# Mutational analysis of a minibinder against a MarR-type helix-turn-helix protein

The target was an HTH marR-type domain-containing protein from Alphaproteobacteria, with the sequence: MSDLETLPGHLVRRLHQISVARFACRMTQAGLDLTSVQYAAMLTLRDHPGLDQQTLAGMIAYDRVTIGGVIDRLVQKGLVSREVSPSDRRARVLLLSPLGREALDAATPLVDEVQADLLSHLTPEECELFVKLLQKTTQAGNEMSRAPLRLVARSESA

The starting design was a minibinder of 66 residues: MEFTLKELRKIITALDNELEELEYRFSQSIDESEESRRIEAAIEIIDEALKKVFAERAKAIERERQ

Predicted structure:
Amino acid sequence: MSDLETLPGHLVRRLHQISVARFACRMTQAGLDLTSVQYAAMLTLRDHPGLDQQTLAGMIAYDRVTIGGVIDRLVQKGLVSREVSPSDRRARVLLLSPLGREALDAATPLVDEVQADLLSHLTPEECELFVKLLQKTTQAGNEMSRAPLRLVARSESA
Amino acid sequence: MEFTLKELRKIITALDNELEELEYRFSQSIDESEESRRIEAAIEIIDEALKKVFAERAKAIERERQ
């Protein structure tokens, strides 16, 4: 019989729980009202202003059914705005508000601290390898996900 | 009786974190299943409660200004 502590799926589930708890704790200590997915959405909108909601969901690998609620809460907090698309008056695009940019700037160093703390018991070489292996595994399994990663297509390169 | 800004901040944080957990569970559920519908209904209830809490925060901010 398999030892539970060697099953990758079990370890990933535990790591997710630890990551969520540490993120929430750090935001609360700083008086910032942000969840990890709210942070991810805001970061993506900083770098890709004017995405529609479904494109944003794909950019952060988030469920298309529930992304609307995430965005609604960010709008209610005054951190994101929905605007009429300049290219299609029936479409809405998402922008980071000035207040949202301030909140993102305040959160980013704290998020960096959370990531460093999460892996603090690994050597620098182990951290690099761990991240590389996670990237490889998630990239290979992407199409099996209910919410696959869908990045904005980059310029044709070859 | 009115909530303080400090109390409202804690309530918002707690509801935000609960929504994040429910939305994660929703993403793990089978599409259009009984479980996914139940989770979605819970999300709606908490979203509506959170809207009310944001309204109370706005009132509390105004009170602090005088």
């Amino acid at each position: 019989m398999s030892d539970l502590e060697t099953l990758p799926g079990h370890l990933v589930r535990r790591l997710h729980q630890i990551s969520v708890a540490r993120f929430a704790c750090r935001m609360t200590q700083a008086g910032l009202d942000l969840t990890s997915v709210q942070y991810a959405a805001m970061l993506t909108l900083r770098d890709h202003p004017g995405l529609d909601q479904q494109t944003l969901a794909g950019m952060i690998a988030y469920d298309r059914v529930t992304i609307g609620g995430v965005i609604d809460r960010l709008v209610q907090k005054g951190l994101v705005s929905r605007e009429v698309s300049p290219s299609d008056r029936r479409a809405r695009v998402l922008l980071l508000s000035p207040l949202g940019r301030e909140a993102l700037d305040a959160a980013t160093p704290l998020v960096d601290e959370v990531q460093a703390d999460l892996l603090s018991h690994l050597t620098p070489e182990e951290c690099e390898l761990f991240v590389k292996l996670l990237q490889k595994t998630t990239q290979a399994g992407n199409e099996m996900s209910r919410a696959p990663l869908r990045l904005v297509a980059r310029s044709e390169s070859a | 009786m009115e909530f303080t800004l400090k109390e409202l901040r804690k309530i918002i944080t707690a509801l935000d974190n609960e929504l994040e957990e429910l939305e994660y569970r929703f993403s793990q559920s089978i599409d259009e299943s009984e479980e996914s519908r139940r989770i979605e209904a819970a999300i709606e209830i908490i979203d509506e409660a959170l809207k009310k809490v944001f309204a109370e925060r706005a009132k509390a901010i105004e009170r602090e200004r005088q």

The site combined helical residues of the target, including Met27, Val37, Gln38 and the stretch from Val65 to Lys77, with the loop residues Gly31 to Thr35, Asp63 and Arg146. The starting binder, built from two helices, could not be placed on the target with confidence. All structures and binding outcomes were computed, not measured. Each variant was made from and compared with the best design so far, termed the template. Mutated positions always belong to the binder.

## 1. Leu50Ala

Leu50Ala was examined first, and the prediction was reduced binding. It shortened a hydrophobic side chain on helix 2, but neither design had a reliable pose, so contacts could not explain the loss.

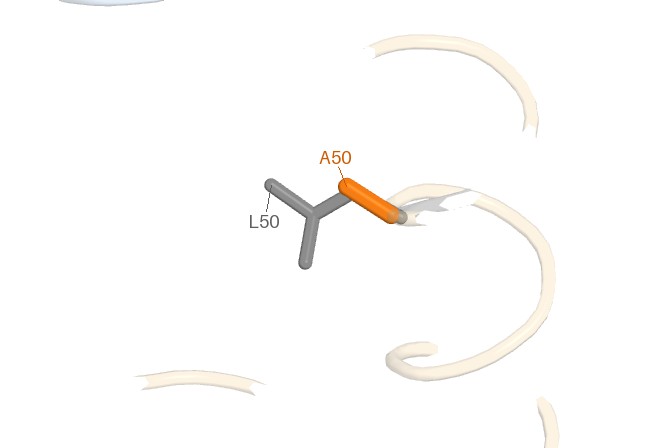
Leu50Ala, with the old binder laid onto the new pose, follows the close-up scheme of old side chain gray, new orange and target residues blue, although none is near enough to draw here. In every panel, a dashed line is a polar contact in that particular model; a bond that most other predictions lack is treated as absent in the text.

## 2. Ser29Glu

Incorporating Ser29Glu left predicted affinity about the same. With the added negative charge in its loop, the binder still had no well-defined position, and the template was retained.

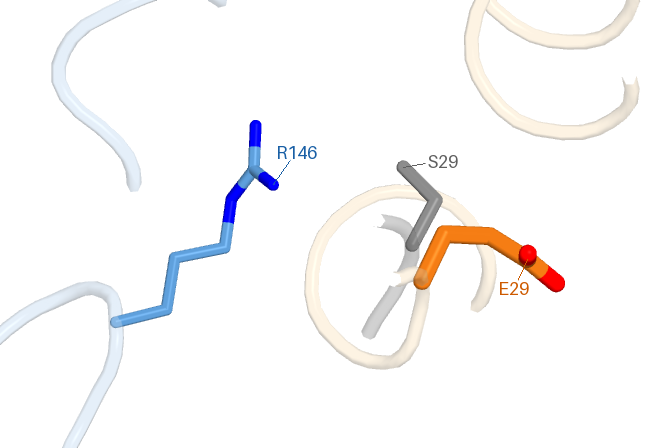
Ser29Glu is shown with target Arg146.

## 3. Leu19Phe

The Leu19Phe variant showed essentially unchanged binding in the model. A larger, aromatic side chain on helix 1 left the pose unresolved and was not kept.

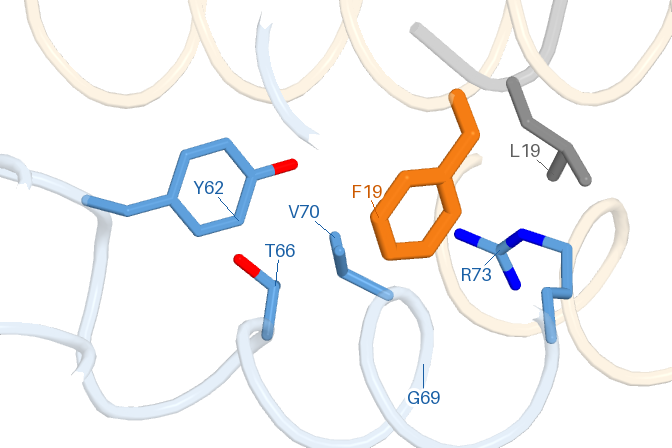
Leu19Phe is shown with target Tyr62, Thr66, Gly69, Val70 and Arg73.

## 4. Glu23Tyr and Leu50Ala

When Glu23Tyr and Leu50Ala were introduced, predicted binding tightened. A defined pose emerged, with Tyr23 lying against target Val65, Thr66 and Gly69, and Ala50 grazing target Arg73. Glycine leaves a hollow on a helix surface that plausibly suited an aromatic ring better than a carboxylate. Because Leu50Ala alone had been unfavorable, the tyrosine was implicated, although it may have needed the alanine. This variant became the template.

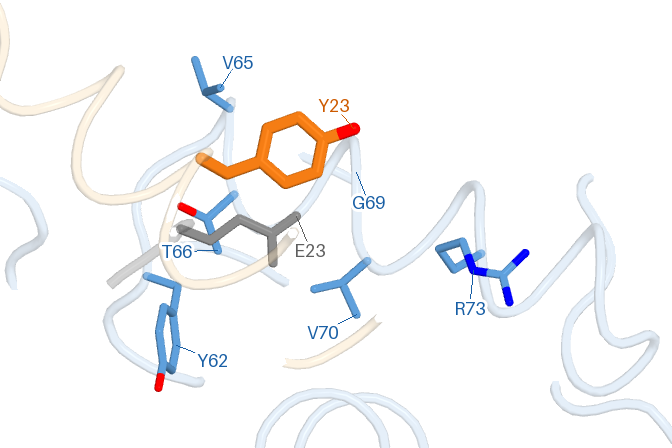
Glu23Tyr is shown with target residues including Val65, Thr66 and Gly69.

## 5. Tyr23Glu, Ser27Gly and Ala50Leu

For predicted binding, the combination of Tyr23Glu, Ser27Gly and Ala50Leu was detrimental. It reversed both accepted mutations and replaced Ser27, whose backbone had hydrogen-bonded to target Arg146. The pose became uncertain again, consistent with the loss of tyrosine packing, although the three effects were not separated.

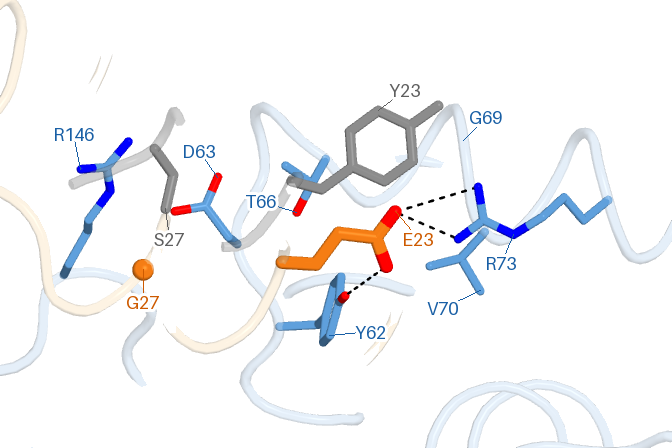
Tyr23Glu and Ser27Gly are shown with target residues including Asp63, Thr66, Gly69 and Arg146.

## 6. Glu20Asp

For Glu20Asp, the prediction was greatly reduced binding. Glu20 had hydrogen-bonded to target Thr35 and rested against Thr35, Val37 and Val70. Aspartate preserved the charge but was one methylene shorter, and no dependable pose remained. Reach therefore appeared to matter here.

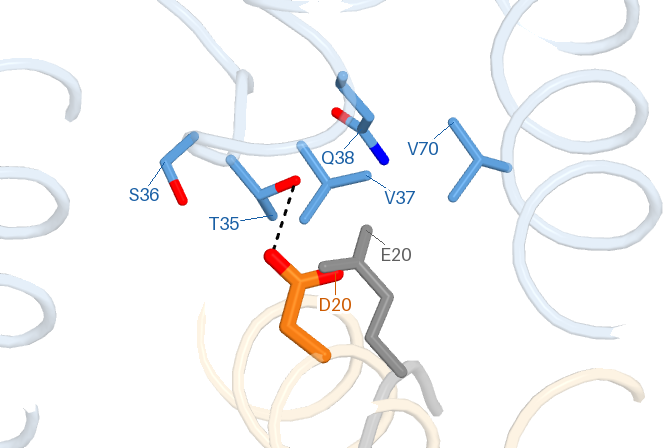
Glu20Asp is shown with target Thr35, Ser36, Val37, Gln38 and Val70.

## 7. Leu19Phe and Arg57Glu

Incorporating Leu19Phe and Arg57Glu sharply lowered predicted affinity. Leu19 had packed against target Arg73, and Arg57 had formed a salt bridge with target Asp33, whereas the variant could not be reliably placed. Repulsion between Glu57 and that aspartate was a likely cause, but crowding by the phenylalanine could not be excluded.

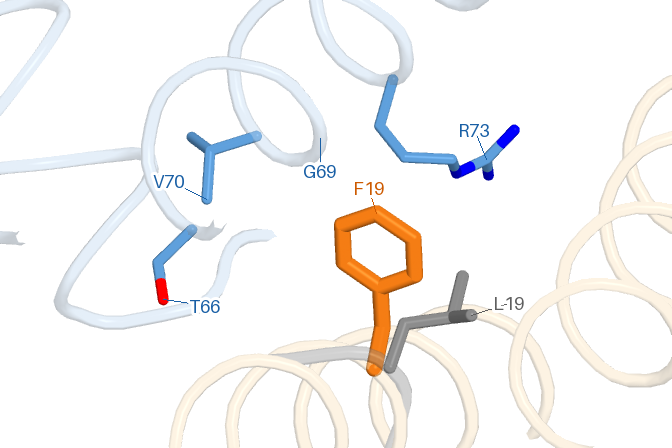
Leu19Phe, laid onto the template's pose, is shown with target Thr66, Gly69, Val70 and Arg73.

## 8. Tyr23Glu, Ser27Gly and Arg57Lys

The variant carrying Tyr23Glu, Ser27Gly and Arg57Lys showed far poorer modelled binding, with no settled pose. It removed the ring covering target Gly69 and put a flexible glycine where the backbone had bonded to target Arg146. Lysine conserved the charge facing target Asp33, making it chemically the mildest change, but no mutation was isolated.

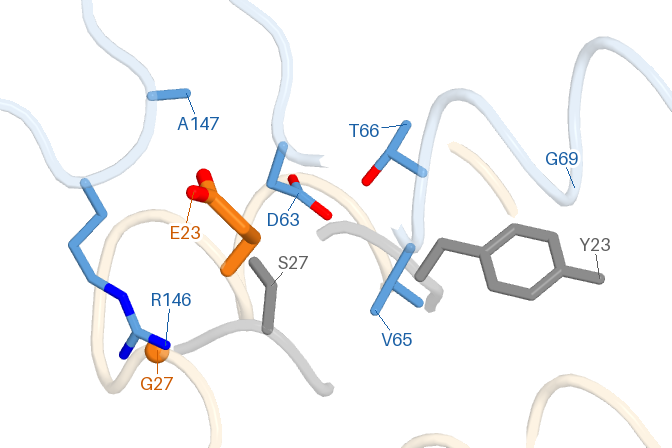
Tyr23Glu and Ser27Gly, laid onto the template's pose, are shown with target residues including Val65, Thr66, Gly69 and Arg146.

## 9. Thr13Ile

Once Thr13Ile was introduced, the model gave tighter binding. Threonine had only skimmed the target loop from Leu32 to Thr35. Isoleucine packed against target Ala24 and Asp33, and binder Asn17 gained contact with target Thr35. The larger, nonpolar side chain probably filled the space between helix and loop more fully. It was carried forward.

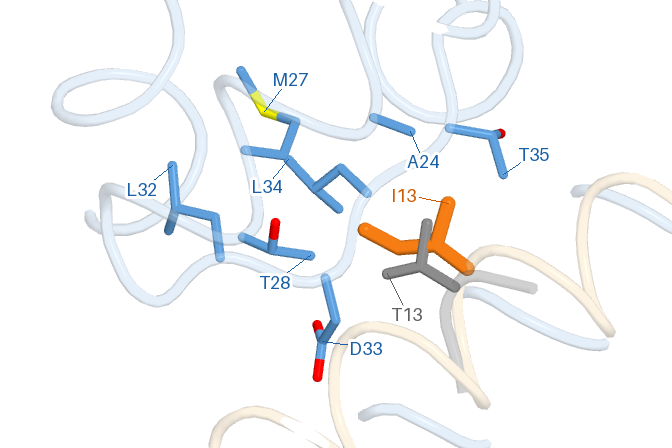
Thr13Ile is shown with target residues including Ala24, Met27, Asp33 and Thr35.

## 10. Arg9Thr

For binding to the target, Arg9Thr was predicted to be beneficial. Threonine gave up a hydrogen bond to the backbone of target Gly31 but stayed against Gly31 and Asp33. Binder Arg57 now bonded to that backbone, and Ile13 reached target Met27. A smaller residue may thus have let its neighbours settle closer. Thr9 entered the template.

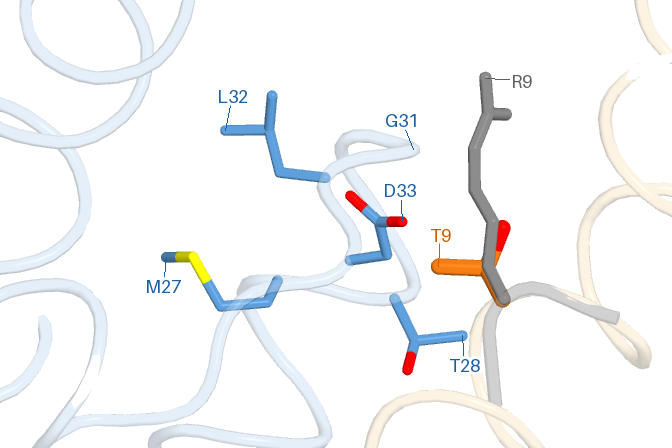
Arg9Thr is shown with target Met27, Thr28, Gly31, Leu32 and Asp33.

## 11. Asp16Ile

Examination of Asp16Ile gave a prediction of much weaker binding. Asp16 had hydrogen-bonded to target Gln38 and formed salt bridges with target Arg73 and Lys77. Isoleucine could offer neither interaction to this basic patch, which probably explained why the pose became unreliable.

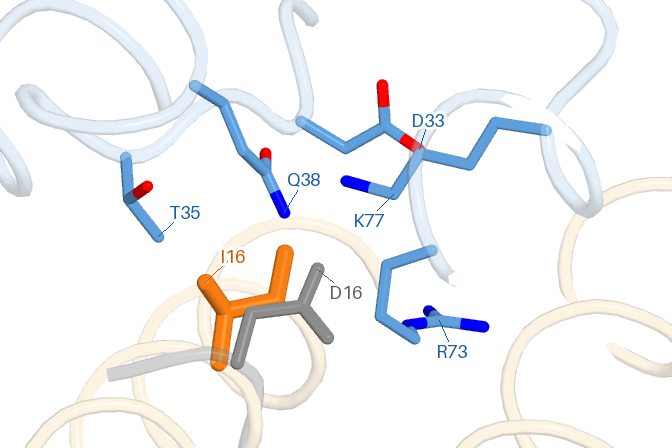
Asp16Ile, laid onto the template's pose, is shown with target residues including Gln38, Arg73 and Lys77.

## 12. Ile12Val

Incorporating Ile12Val did not appreciably alter computed affinity. Both side chains rested against target Asp33, suggesting that the extra carbon of isoleucine contributed little. The template kept Ile12.

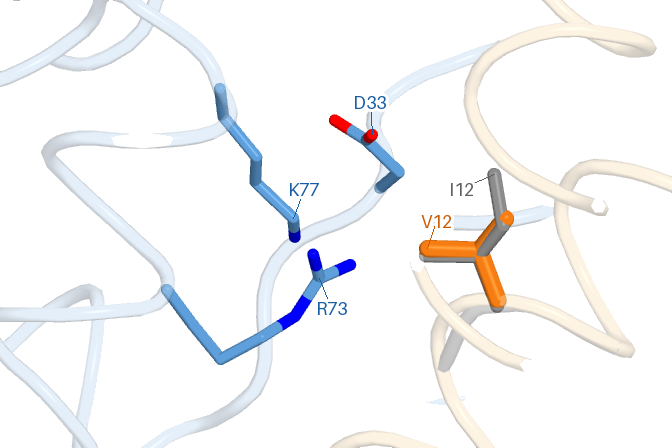
Ile12Val is shown with target Asp33, Arg73 and Lys77.

## 13. Arg57Tyr

The Arg57Tyr variant showed far poorer predicted binding. Arginine had paired with target Asp33 and hydrogen-bonded to the backbone of target Gly31. With tyrosine, the binder's placement became uncertain. This single mutation suggested that the acidic loop needed a flexible, positively charged partner.

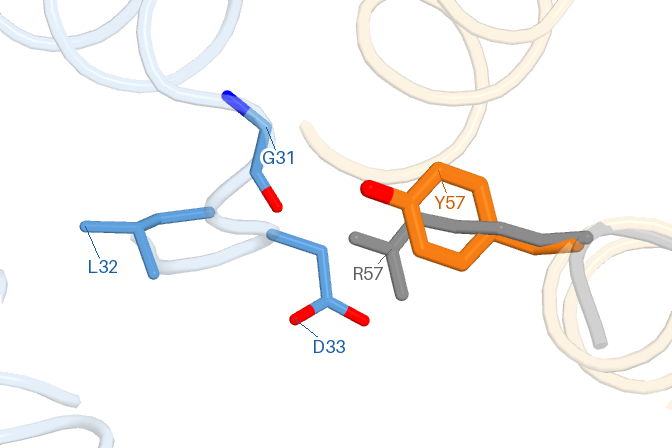
Arg57Tyr, laid onto the template's pose, is shown with target Gly31, Leu32 and Asp33.

## 14. Asn17Glu and Phe54Thr

Introducing Asn17Glu and Phe54Thr led to tighter modelled binding. Position 17 remained against target Thr35, while position 54 exchanged packing against target Lys77 for a hydrogen bond to target Arg73. Binder Ala50 also made firmer contact with that arginine. A small polar residue may have suited the basic patch better than a ring, but the gain could be assigned only to the pair. Both were kept.

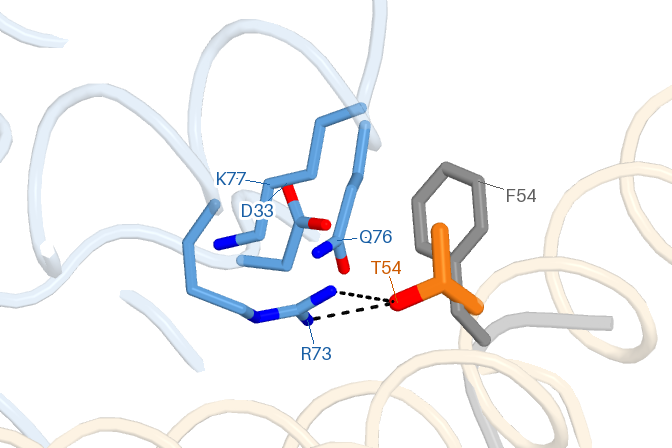
Phe54Thr is shown with target Asp33, Arg73, Gln76 and Lys77.

## 15. Thr9Phe and Gln28Asp

For computed binding, Thr9Phe with Gln28Asp was detrimental. Asp28 formed a salt bridge with target Arg146, which glutamine had scarcely reached, and Phe9 still met target Gly31 and Asp33. However, Ile13 lost target Met27, and Arg57 lost its bond to target Gly31. These were the contacts gained with Thr9, suggesting that renewed bulk at position 9 outweighed the salt bridge.

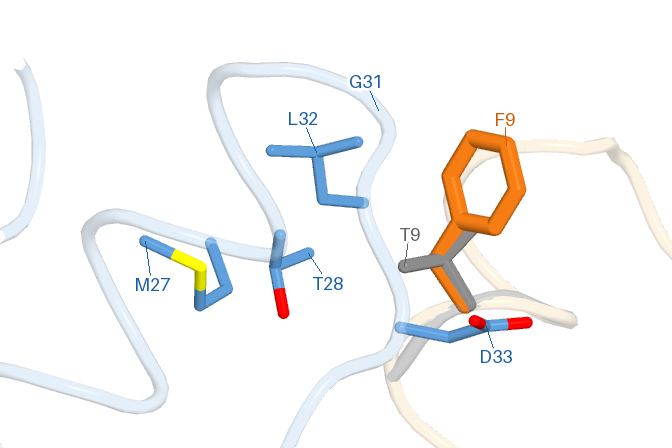
Thr9Phe is shown with target Met27, Thr28, Gly31, Leu32 and Asp33.

## 16. Thr9Lys, Asp16Lys and Tyr23Gly

For Thr9Lys, Asp16Lys and Tyr23Gly together, the prediction was severely reduced binding, without a trustworthy pose. The mutations lengthened the side chain beside target Gly31, reversed the charge facing target Arg73 and Lys77, and removed the ring from target Val65, Thr66 and Gly69. Any of these could have contributed.

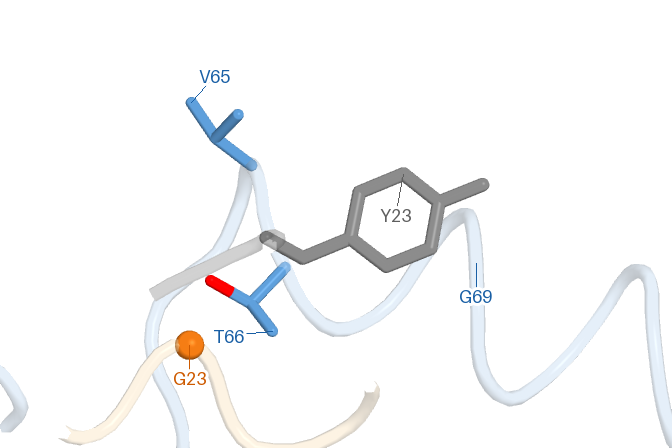
Tyr23Gly is shown with target Val65, Thr66 and Gly69.

## 17. Glu20His and Asp47Asn

Incorporating Glu20His and Asp47Asn reduced expected affinity. Histidine kept the hydrogen bond to target Thr35 and the contact with Val37, but touched target Gln38 in place of Val70. Asn47 lost the aspartate's hydrogen bond to target Gln76 and only brushed Gln76 and Arg73. Either loss, or the removal of negative charge near a basic surface, might have been responsible.

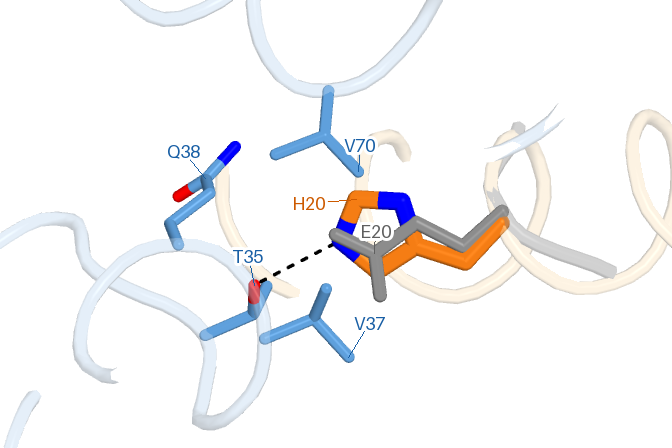
Glu20His is shown with target Thr35, Val37, Gln38 and Val70.

## 18. Tyr24His, Phe26Leu and Arg57Lys

The variant combining Tyr24His, Phe26Leu and Arg57Lys showed better predicted binding. His24 retained a backbone hydrogen bond to target Thr66 and added a hydrogen bond to target Asp63, which binder Ser27 now also contacted. Leu26 sat against target Val65, which phenylalanine had hardly touched. Lys57 preserved the salt bridge to target Asp33 and the bond to Gly31. A closer fit at the end of helix 1 was a plausible explanation, though no mutation was tested alone. All three were adopted.

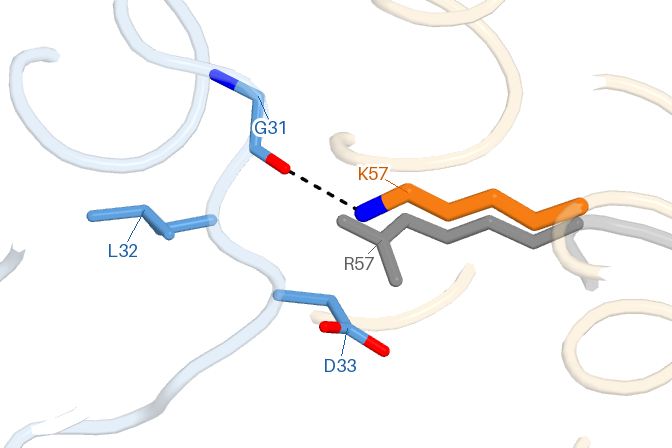
Arg57Lys is shown with target Gly31, Leu32 and Asp33.

## 19. Ser27Gly and Ile30Ala

When Ser27Gly and Ile30Ala were introduced, predicted binding held roughly steady. Ser27 had contacted target Asp63 and Val65, whereas glycine only grazed Val65, and binder Tyr23 lost contact with target Thr66. Neither residue at loop position 30 engaged the target consistently. The lost contacts appeared dispensable, and the template was left unchanged.

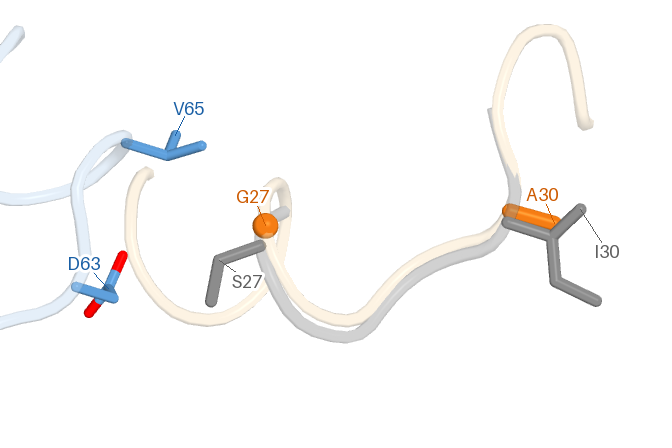
Ser27Gly and Ile30Ala are shown with target Asp63 and Val65.

## The resulting design and its interface

The best design overall was variant 18: MEFTLKELTKIIIALDEELEELYHRLSQSIDESEESRRIEAAIEIIDEAAKKVTAEKAKAIERERQ

It carried Arg9Thr, Thr13Ile, Asn17Glu, Glu23Tyr, Tyr24His, Phe26Leu, Leu50Ala, Phe54Thr and Arg57Lys. It was predicted to bind far better than the starting design, through a confidently modelled interface formed mostly by helix 1.

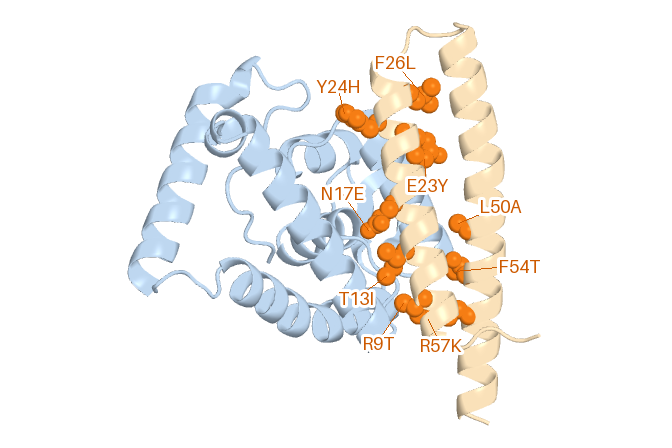
The whole final complex is shown with the target pale blue, the binder pale orange and side chains differing from the start as orange spheres.

The predictions most clearly favored three charged anchors on the binder: aspartate at 16 facing target Gln38, Arg73 and Lys77; glutamate at 20, long enough to reach target Thr35 and Val70; and arginine or lysine at 57 opposite target Asp33. They also favored hydrophobic isoleucine at 13 near target Met27 and compact threonine at 9 beside target Gly31.

On the weaker evidence of combined mutations, they favored an aromatic ring at 23 over target Gly69, histidine at 24 beside target Asp63, leucine at 26 against target Val65, and small residues at 50 and 54 around target Arg73, the latter able to hydrogen-bond. The changes to avoid, according to the predictions, were removing the charge at 16 or 57, shortening the side chain at 20 and, less certainly, losing the ring at 23 or adding bulk at 9.